Client: My target is an ArsR family transcriptional regulator from Archaeoglobi: MSKWEEFSHSIDSSREYHERYHRALNNPKRREILKLLASGLSEDEIIRKLGLSRAEFDYHIQILIQGFCLERKDGRLVLTKEGNIINYL

My starting design is a 66-residue minibinder: SLKEDLKLFNAGQLKMILRAVEGLISTAETGAEKVSPEEYRRWKNAQEALKEQIQVEFQKWLARNN

Computed backbone of the complex, before any changes:
Amino acid sequence: MSKWEEFSHSIDSSREYHERYHRALNNPKRREILKLLASGLSEDEIIRKLGLSRAEFDYHIQILIQGFCLERKDGRLVLTKEGNIINYL
Amino acid sequence: SLKEDLKLFNAGQLKMILRAVEGLISTAETGAEKVSPEEYRRWKNAQEALKEQIQVEFQKWLARNN
């Protein structure tokens, strides 16, 4: 269980948790990044496919991590269970 | 499946996801997307079905933990 799940029971943490998650998903480019990661594309493949600079990509990744949709494990991006909701959006 | 994925979440997380879906629908309703009325209707119907399933799972969670 992630530490963010523990925070979801506090009123202040719950509001922050909801706002970060909604912000992460409320951008068509971030949703497309998540869908491509879920489909198994590498970071470099996504950058090329979407025509992003590395800086633009990193900016979106930071927001997705802050929004609990992604984690880095051993240097690789992994979708969280919260990020996997993208499959239904 | 959606039901299996939603079962992984506690009540607070289910409400978070529901609010995010509501926010996406609200953003689309303000005319941010340039899609046909039929494409919008299909997308909207899918999001409403998602919201309904989230509510079902939320009520199940409450029943198990109350």
């Amino acid at each position: 269980m992630s530490k963010w799940e523990e925070f979801s029971h506090s009123i202040d943490s719950s509001r922050e948790y909801h706002e970060r998650y909604h912000r992460a998903l409320n951008n068509p480019k971030r949703r497309e990044i998540l869908k491509l990661l879920a489909s198994g594309l590498s970071e470099d493949e996504i950058i090329r496919k979407l025509g992003l600079s590395r800086a633009e990509f990193d900016y979106h990744i930071q927001i997705l991590i802050q929004g609990f949709c992604l984690e880095r494990k051993d240097g690789r991006l992994v979708l969280t269970k919260e990020g996997n909701i993208i499959n239904y959006l | 499946s959606l039901k299996e994925d939603l079962k992984l979440f506690n009540a607070g997380q289910l409400k978070m996801i529901l609010r995010a879906v509501e926010g996406l629908i609200s953003t689309a309703e303000t005319g941010a997307e340039k899609v046909s009325p039929e494409e919008y209707r299909r997308w909207k119907n899918a999001q409403e079905a998602l919201k309904e399933q989230i509510q079902v799972e939320f009520q199940k969670w409450l029943a198990r933990n109350n």

Where does it sit?

Consultant: Binder helix 1 and the following loop lie against target Lys81, Glu82, Ile85 and Tyr88. Helix 2 runs along target His18, Tyr21, His22 and Asn26, and helix 3 reaches target Tyr88. All structures and binding effects discussed here are computed, not measured. Each variant is built on and compared with the incumbent, the best design so far.

Client: What does L24Q do in helix 2?

Consultant: The modelled interaction gets far weaker. Binder Leu24 rests against target Asn26 and Leu89, and a polar amide probably replaces that packing poorly. The variant has no reliable pose to confirm this.

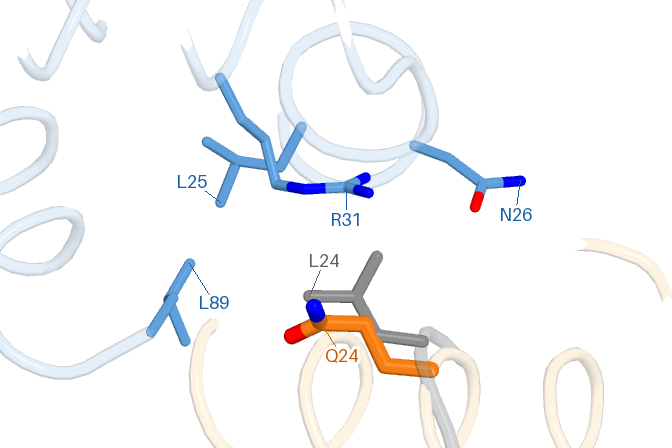
L24Q overlaid on the earlier pose, with the old side chain gray, the new one orange, and target Leu25, Asn26, Arg31 and Leu89 blue. Dashes in these pictures mark polar contacts in a single prediction; only those that persist from model to model count as bonds in the text.

Client: And L2E, F9A and Q13K together?

Consultant: They leave a much weaker modelled interaction and an uncertain pose. Originally, binder Leu2 touches target Tyr88, binder Phe9 covers target Lys81, Glu82 and Ile85, and binder Gln13 hydrogen-bonds to that glutamate. No mutation can be singled out.

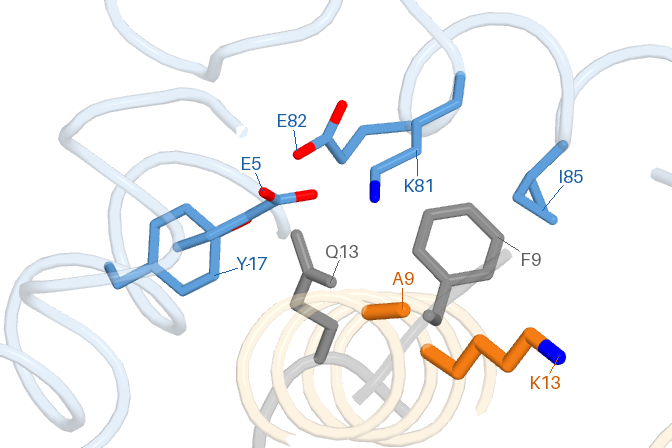
Q13K and F9A overlaid on the earlier pose, near target Lys81, Glu82 and Ile85.

Client: What about Q47L in helix 3?

Consultant: The modelled interaction gets far stronger, making this the incumbent. Glutamine grazes target Tyr88 and Leu89, and leucine only grazes the latter, so direct contact explains little. The gain may come from a shifted pose: binder Glu33 now meets target Pro28 and forms a salt bridge with target Arg31, while binder Leu24 trades target Leu89 for Leu25.

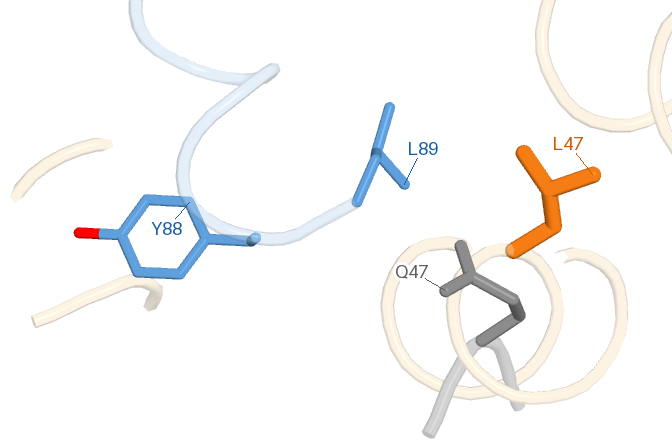
Q47L beside target Tyr88 and Leu89.

Client: How does L8E fare in helix 1?

Consultant: The modelled interaction is about the same, so the incumbent stays. Packing against target Lys81 goes, but the backbone hydrogen bond to it, which needs no particular side chain, remains.

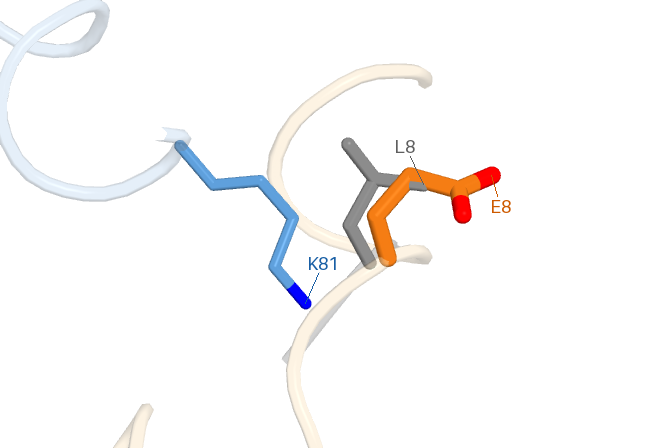
L8E beside target Lys81.

Client: And K51Q in helix 3?

Consultant: It leaves the modelled interaction essentially unchanged and is not kept. Neither lysine nor glutamine holds a lasting target contact.

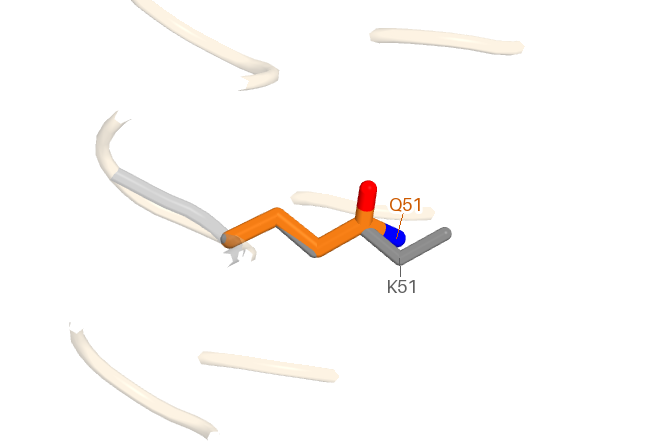
K51Q, with no target residue close enough to draw.

Client: What happens with I17E in helix 2?

Consultant: The modelled interaction weakens. Binder Ile17 lies against target Trp4 and Tyr21. Glutamate, in a different pose, meets target Asn27 and Tyr59 and pairs with target Arg30. The original aromatic patch probably disfavors a charge.

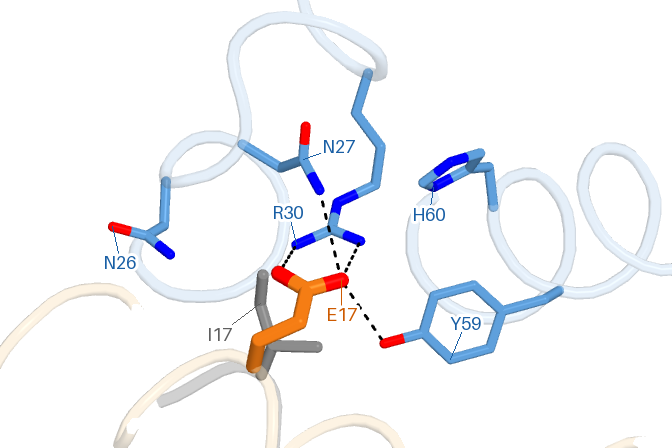
I17E with the old binder overlaid on the new pose, near target Asn27, Arg30 and Tyr59.

Client: What about E33Q, R42K and L50F combined?

Consultant: That makes the modelled interaction far weaker. Binder loop position 33 loses target Pro28 and the Arg31 salt bridge. In helix 3, position 42 loses its hydrogen bond to the target Leu89 backbone, while Phe50 adds target Ile86. The lost polar links may be responsible, but their effect is not isolated.

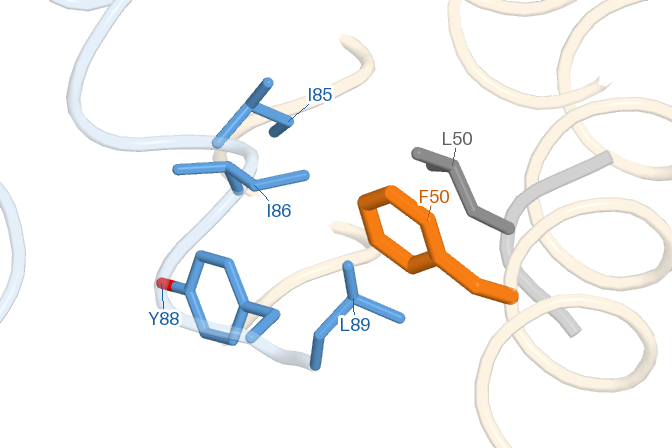
L50F among target Ile85, Ile86, Tyr88 and Leu89.

Client: And L24T?

Consultant: The modelled interaction is much weaker. Binder Leu24 fits against target His22, Leu25 and Asn26; threonine hydrogen-bonds to the histidine but loses the asparagine. Together with L24Q, this suggests that polar groups cannot replace leucine's nonpolar bulk.

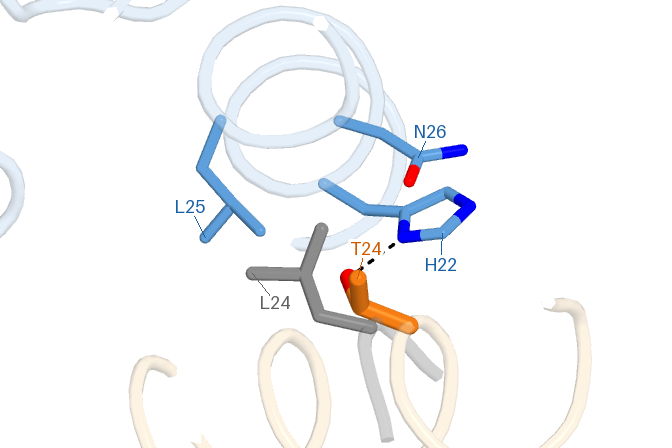
L24T beside target His22, Leu25 and Asn26.

Client: What does F9Y do in the loop?

Consultant: It weakens the modelled interaction. Tyrosine keeps target Lys81 and Ile85 and hydrogen-bonds to that lysine's backbone, but loses phenylalanine's packing against target Glu82. The bond may not repay the cost of taking a hydroxyl out of water.

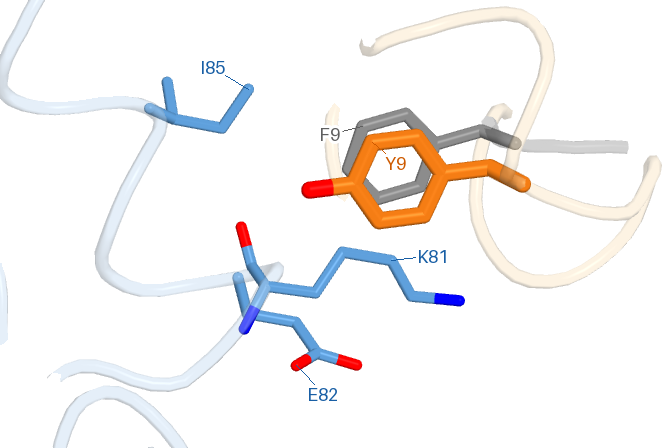
F9Y beside target Lys81, Glu82 and Ile85.

Client: And A20F in helix 2?

Consultant: A far weaker modelled interaction results. Binder Ala20 nestles against target His18, Tyr21 and His22. Phenylalanine reaches target Leu25, but the pose shifts and binder Leu24 loses target His22 and Leu25. The ring probably crowds a closely fitting site.

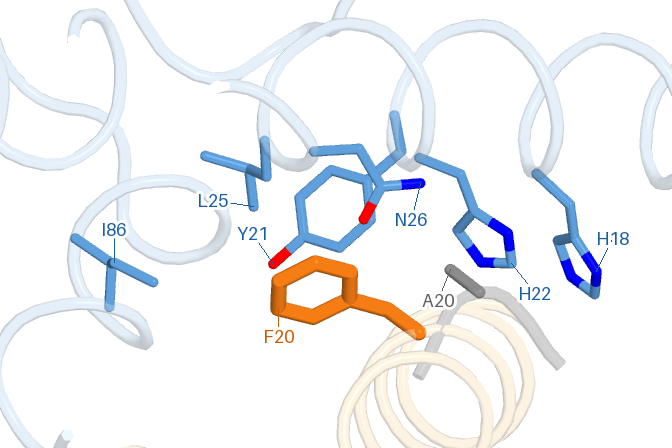
A20F among target His18, Tyr21, His22 and Leu25.

Client: How about F9E?

Consultant: The modelled interaction weakens sharply. Glutamate retains none of the ring's contacts with target Lys81, Glu82 and Ile85. It lacks a broad nonpolar face and may be repelled by target Glu82.

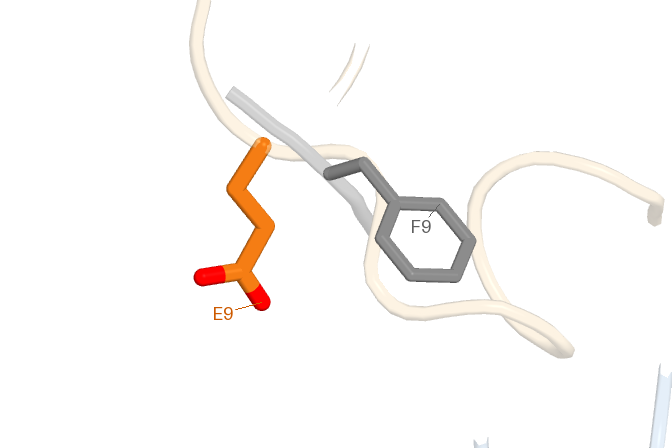
F9E with the old binder overlaid on the new pose and no target residue close enough to draw.

Client: And I17F?

Consultant: The modelled interaction gets far weaker. Phenylalanine keeps target Tyr21 but exchanges target Trp4 for Ile85. Since both a charge and a ring fare worse than isoleucine, shape probably matters alongside hydrophobicity.

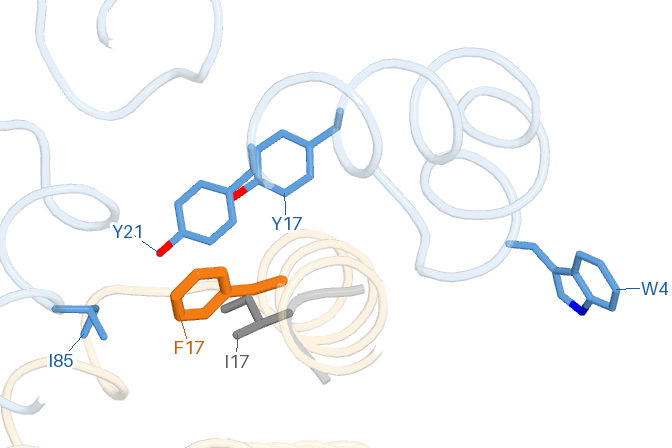
I17F among target Trp4, Tyr17, Tyr21 and Ile85.

Client: What about Q13F in helix 2?

Consultant: This gives a weaker modelled interaction. Binder Gln13 leans on target Trp4, whereas phenylalanine merely brushes target Glu82. A flexible polar side chain may better suit this partly charged spot.

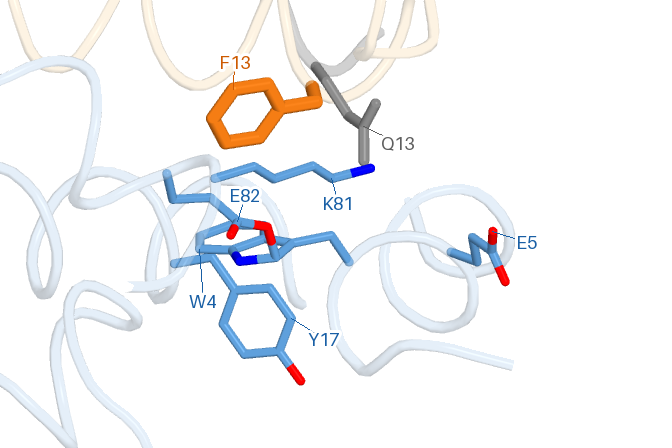
Q13F near target Trp4, Lys81 and Glu82.

Client: And L2E alone, in helix 1?

Consultant: The modelled interaction weakens. Leucine's packing and backbone hydrogen bond with target Tyr88 disappear, and binder Ser1 and Asp5 lose their bonds to it too. Leucine seems to hold this end of the binder against the ring.

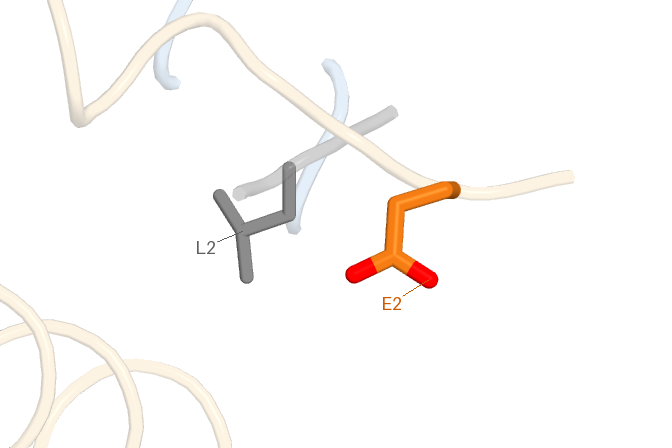
L2E with the old binder overlaid on the new pose and no target residue close enough to draw.

Client: What does L50V do in helix 3?

Consultant: The modelled interaction holds roughly level, and the incumbent stays. The shorter valine loses target Ile85 but keeps target Leu89, suggesting that leucine's extra reach is dispensable.

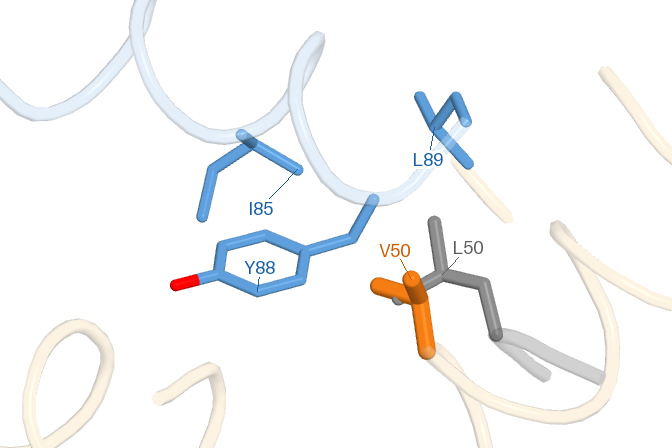
L50V near target Ile85, Tyr88 and Leu89.

Client: And F9E, I17F and T27N together?

Consultant: The modelled interaction becomes much weaker, with no dependable pose. The first two mutations are each damaging alone, so this says little about binder Thr27, which hydrogen-bonds to target His22 and touches target Asn26 in the incumbent.

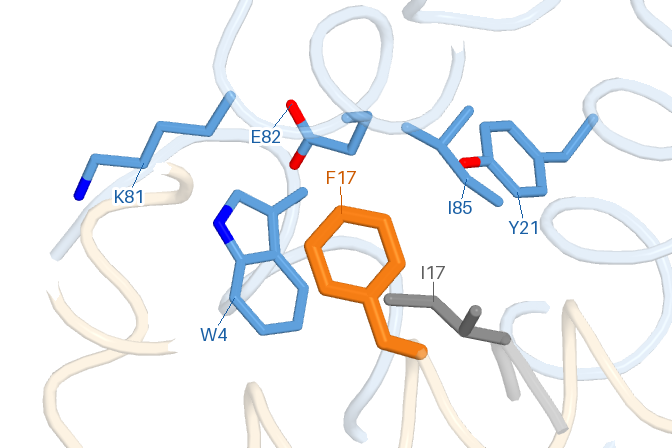
I17F with target Trp4, Tyr21 and Ile85.

Client: How about T27H in helix 2?

Consultant: The modelled interaction gets stronger, and this variant becomes the incumbent. Histidine gives up threonine's hydrogen bond to target His22 and stays against target Asn26. Its ring may fit there better, but the contacts do not explain the gain.

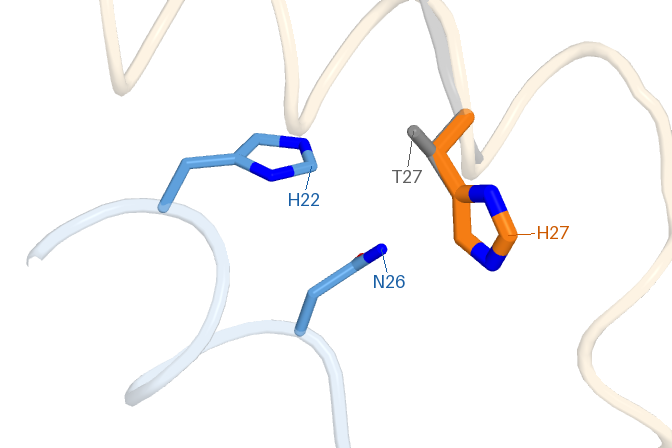
T27H beside target His22 and Asn26.

Client: And A46L in helix 3?

Consultant: It makes the modelled interaction weaker. Alanine and leucine both touch target Leu89, so the added bulk finds no new partner. The contacts offer no clear cause for the loss.

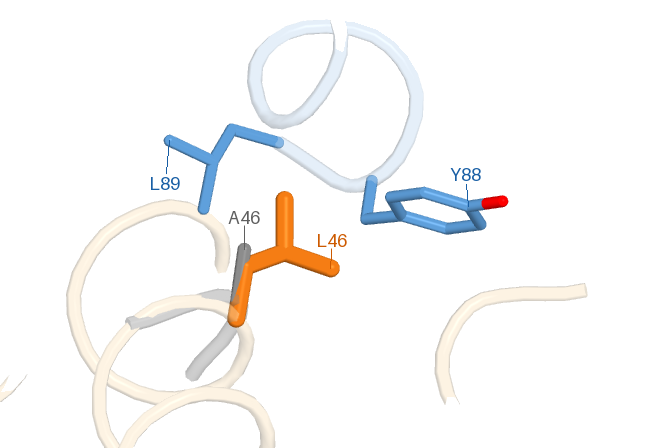
A46L near target Tyr88 and Leu89.

Client: What about L8E, A46L and K51Q together?

Consultant: The modelled interaction strengthens, giving a new incumbent. Binder Leu46 now touches target Tyr88 as well as Leu89, binder Glu8 keeps only the backbone bond to target Lys81, and binder Gln51 has no steady partner. The pose shifts, bringing binder Ala11 against target Phe7 and Ile11 and letting binder Gln13 bond to target Glu82 instead of Lys81. None of these mutations helps alone in the earlier variants, so they may act jointly through that shift.

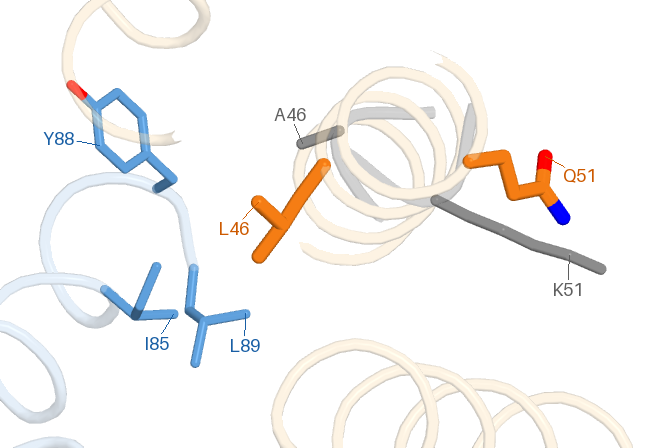
A46L and K51Q with the old binder overlaid on the new pose, near target Ile85, Tyr88 and Leu89.

Client: Which design is best overall?

Consultant: This incumbent, carrying L8E, T27H, A46L, Q47L and K51Q: SLKEDLKEFNAGQLKMILRAVEGLISHAETGAEKVSPEEYRRWKNLLEALQEQIQVEFQKWLARNN

Its modelled interaction is far stronger than the starting design's, and its interface is confidently predicted.

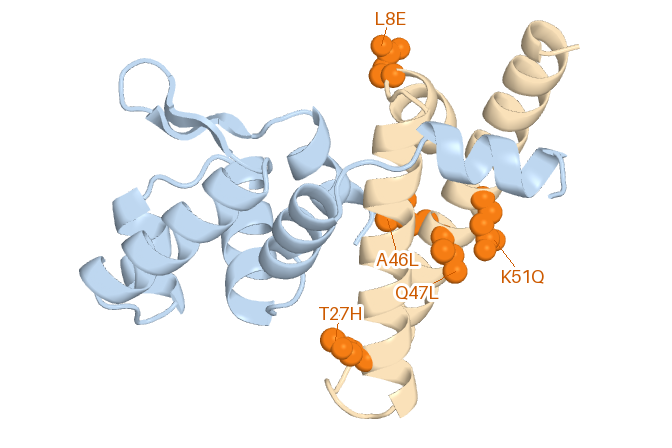
The final complex, with the target pale blue, the binder pale orange and side chains that differ from the start as orange spheres.

Client: What does this target want from a binder?

Consultant: The predictions favor well-fitted nonpolar side chains: binder Leu2 on target Tyr88, binder Phe9 across target Lys81, Glu82 and Ile85, binder Ile17 and a small Ala20 against target Tyr21, and binder Leu24 beside target Asn26.

Around these, they favor polar links from binder Gln13, His27 and Glu33 to target Glu82, Asn26 and Arg31 respectively, and from binder Arg42 to the target Leu89 backbone, though positions 33 and 42 are never varied alone. In helix 3, Leu47 is favored despite little direct contact, and Leu46 only alongside Glu8 and Gln51. Binder Phe58 and Trp61 also cover target Lys3 and Phe7, but no variant tests them.

The predictions argue against glutamate at binder positions 2, 9 and 17, phenylalanine at 13, 17 and 20, tyrosine at 9, and polar replacements at 24. At positions 9 and 24 especially, they favor keeping snug packing over trading it for a hydrogen bond.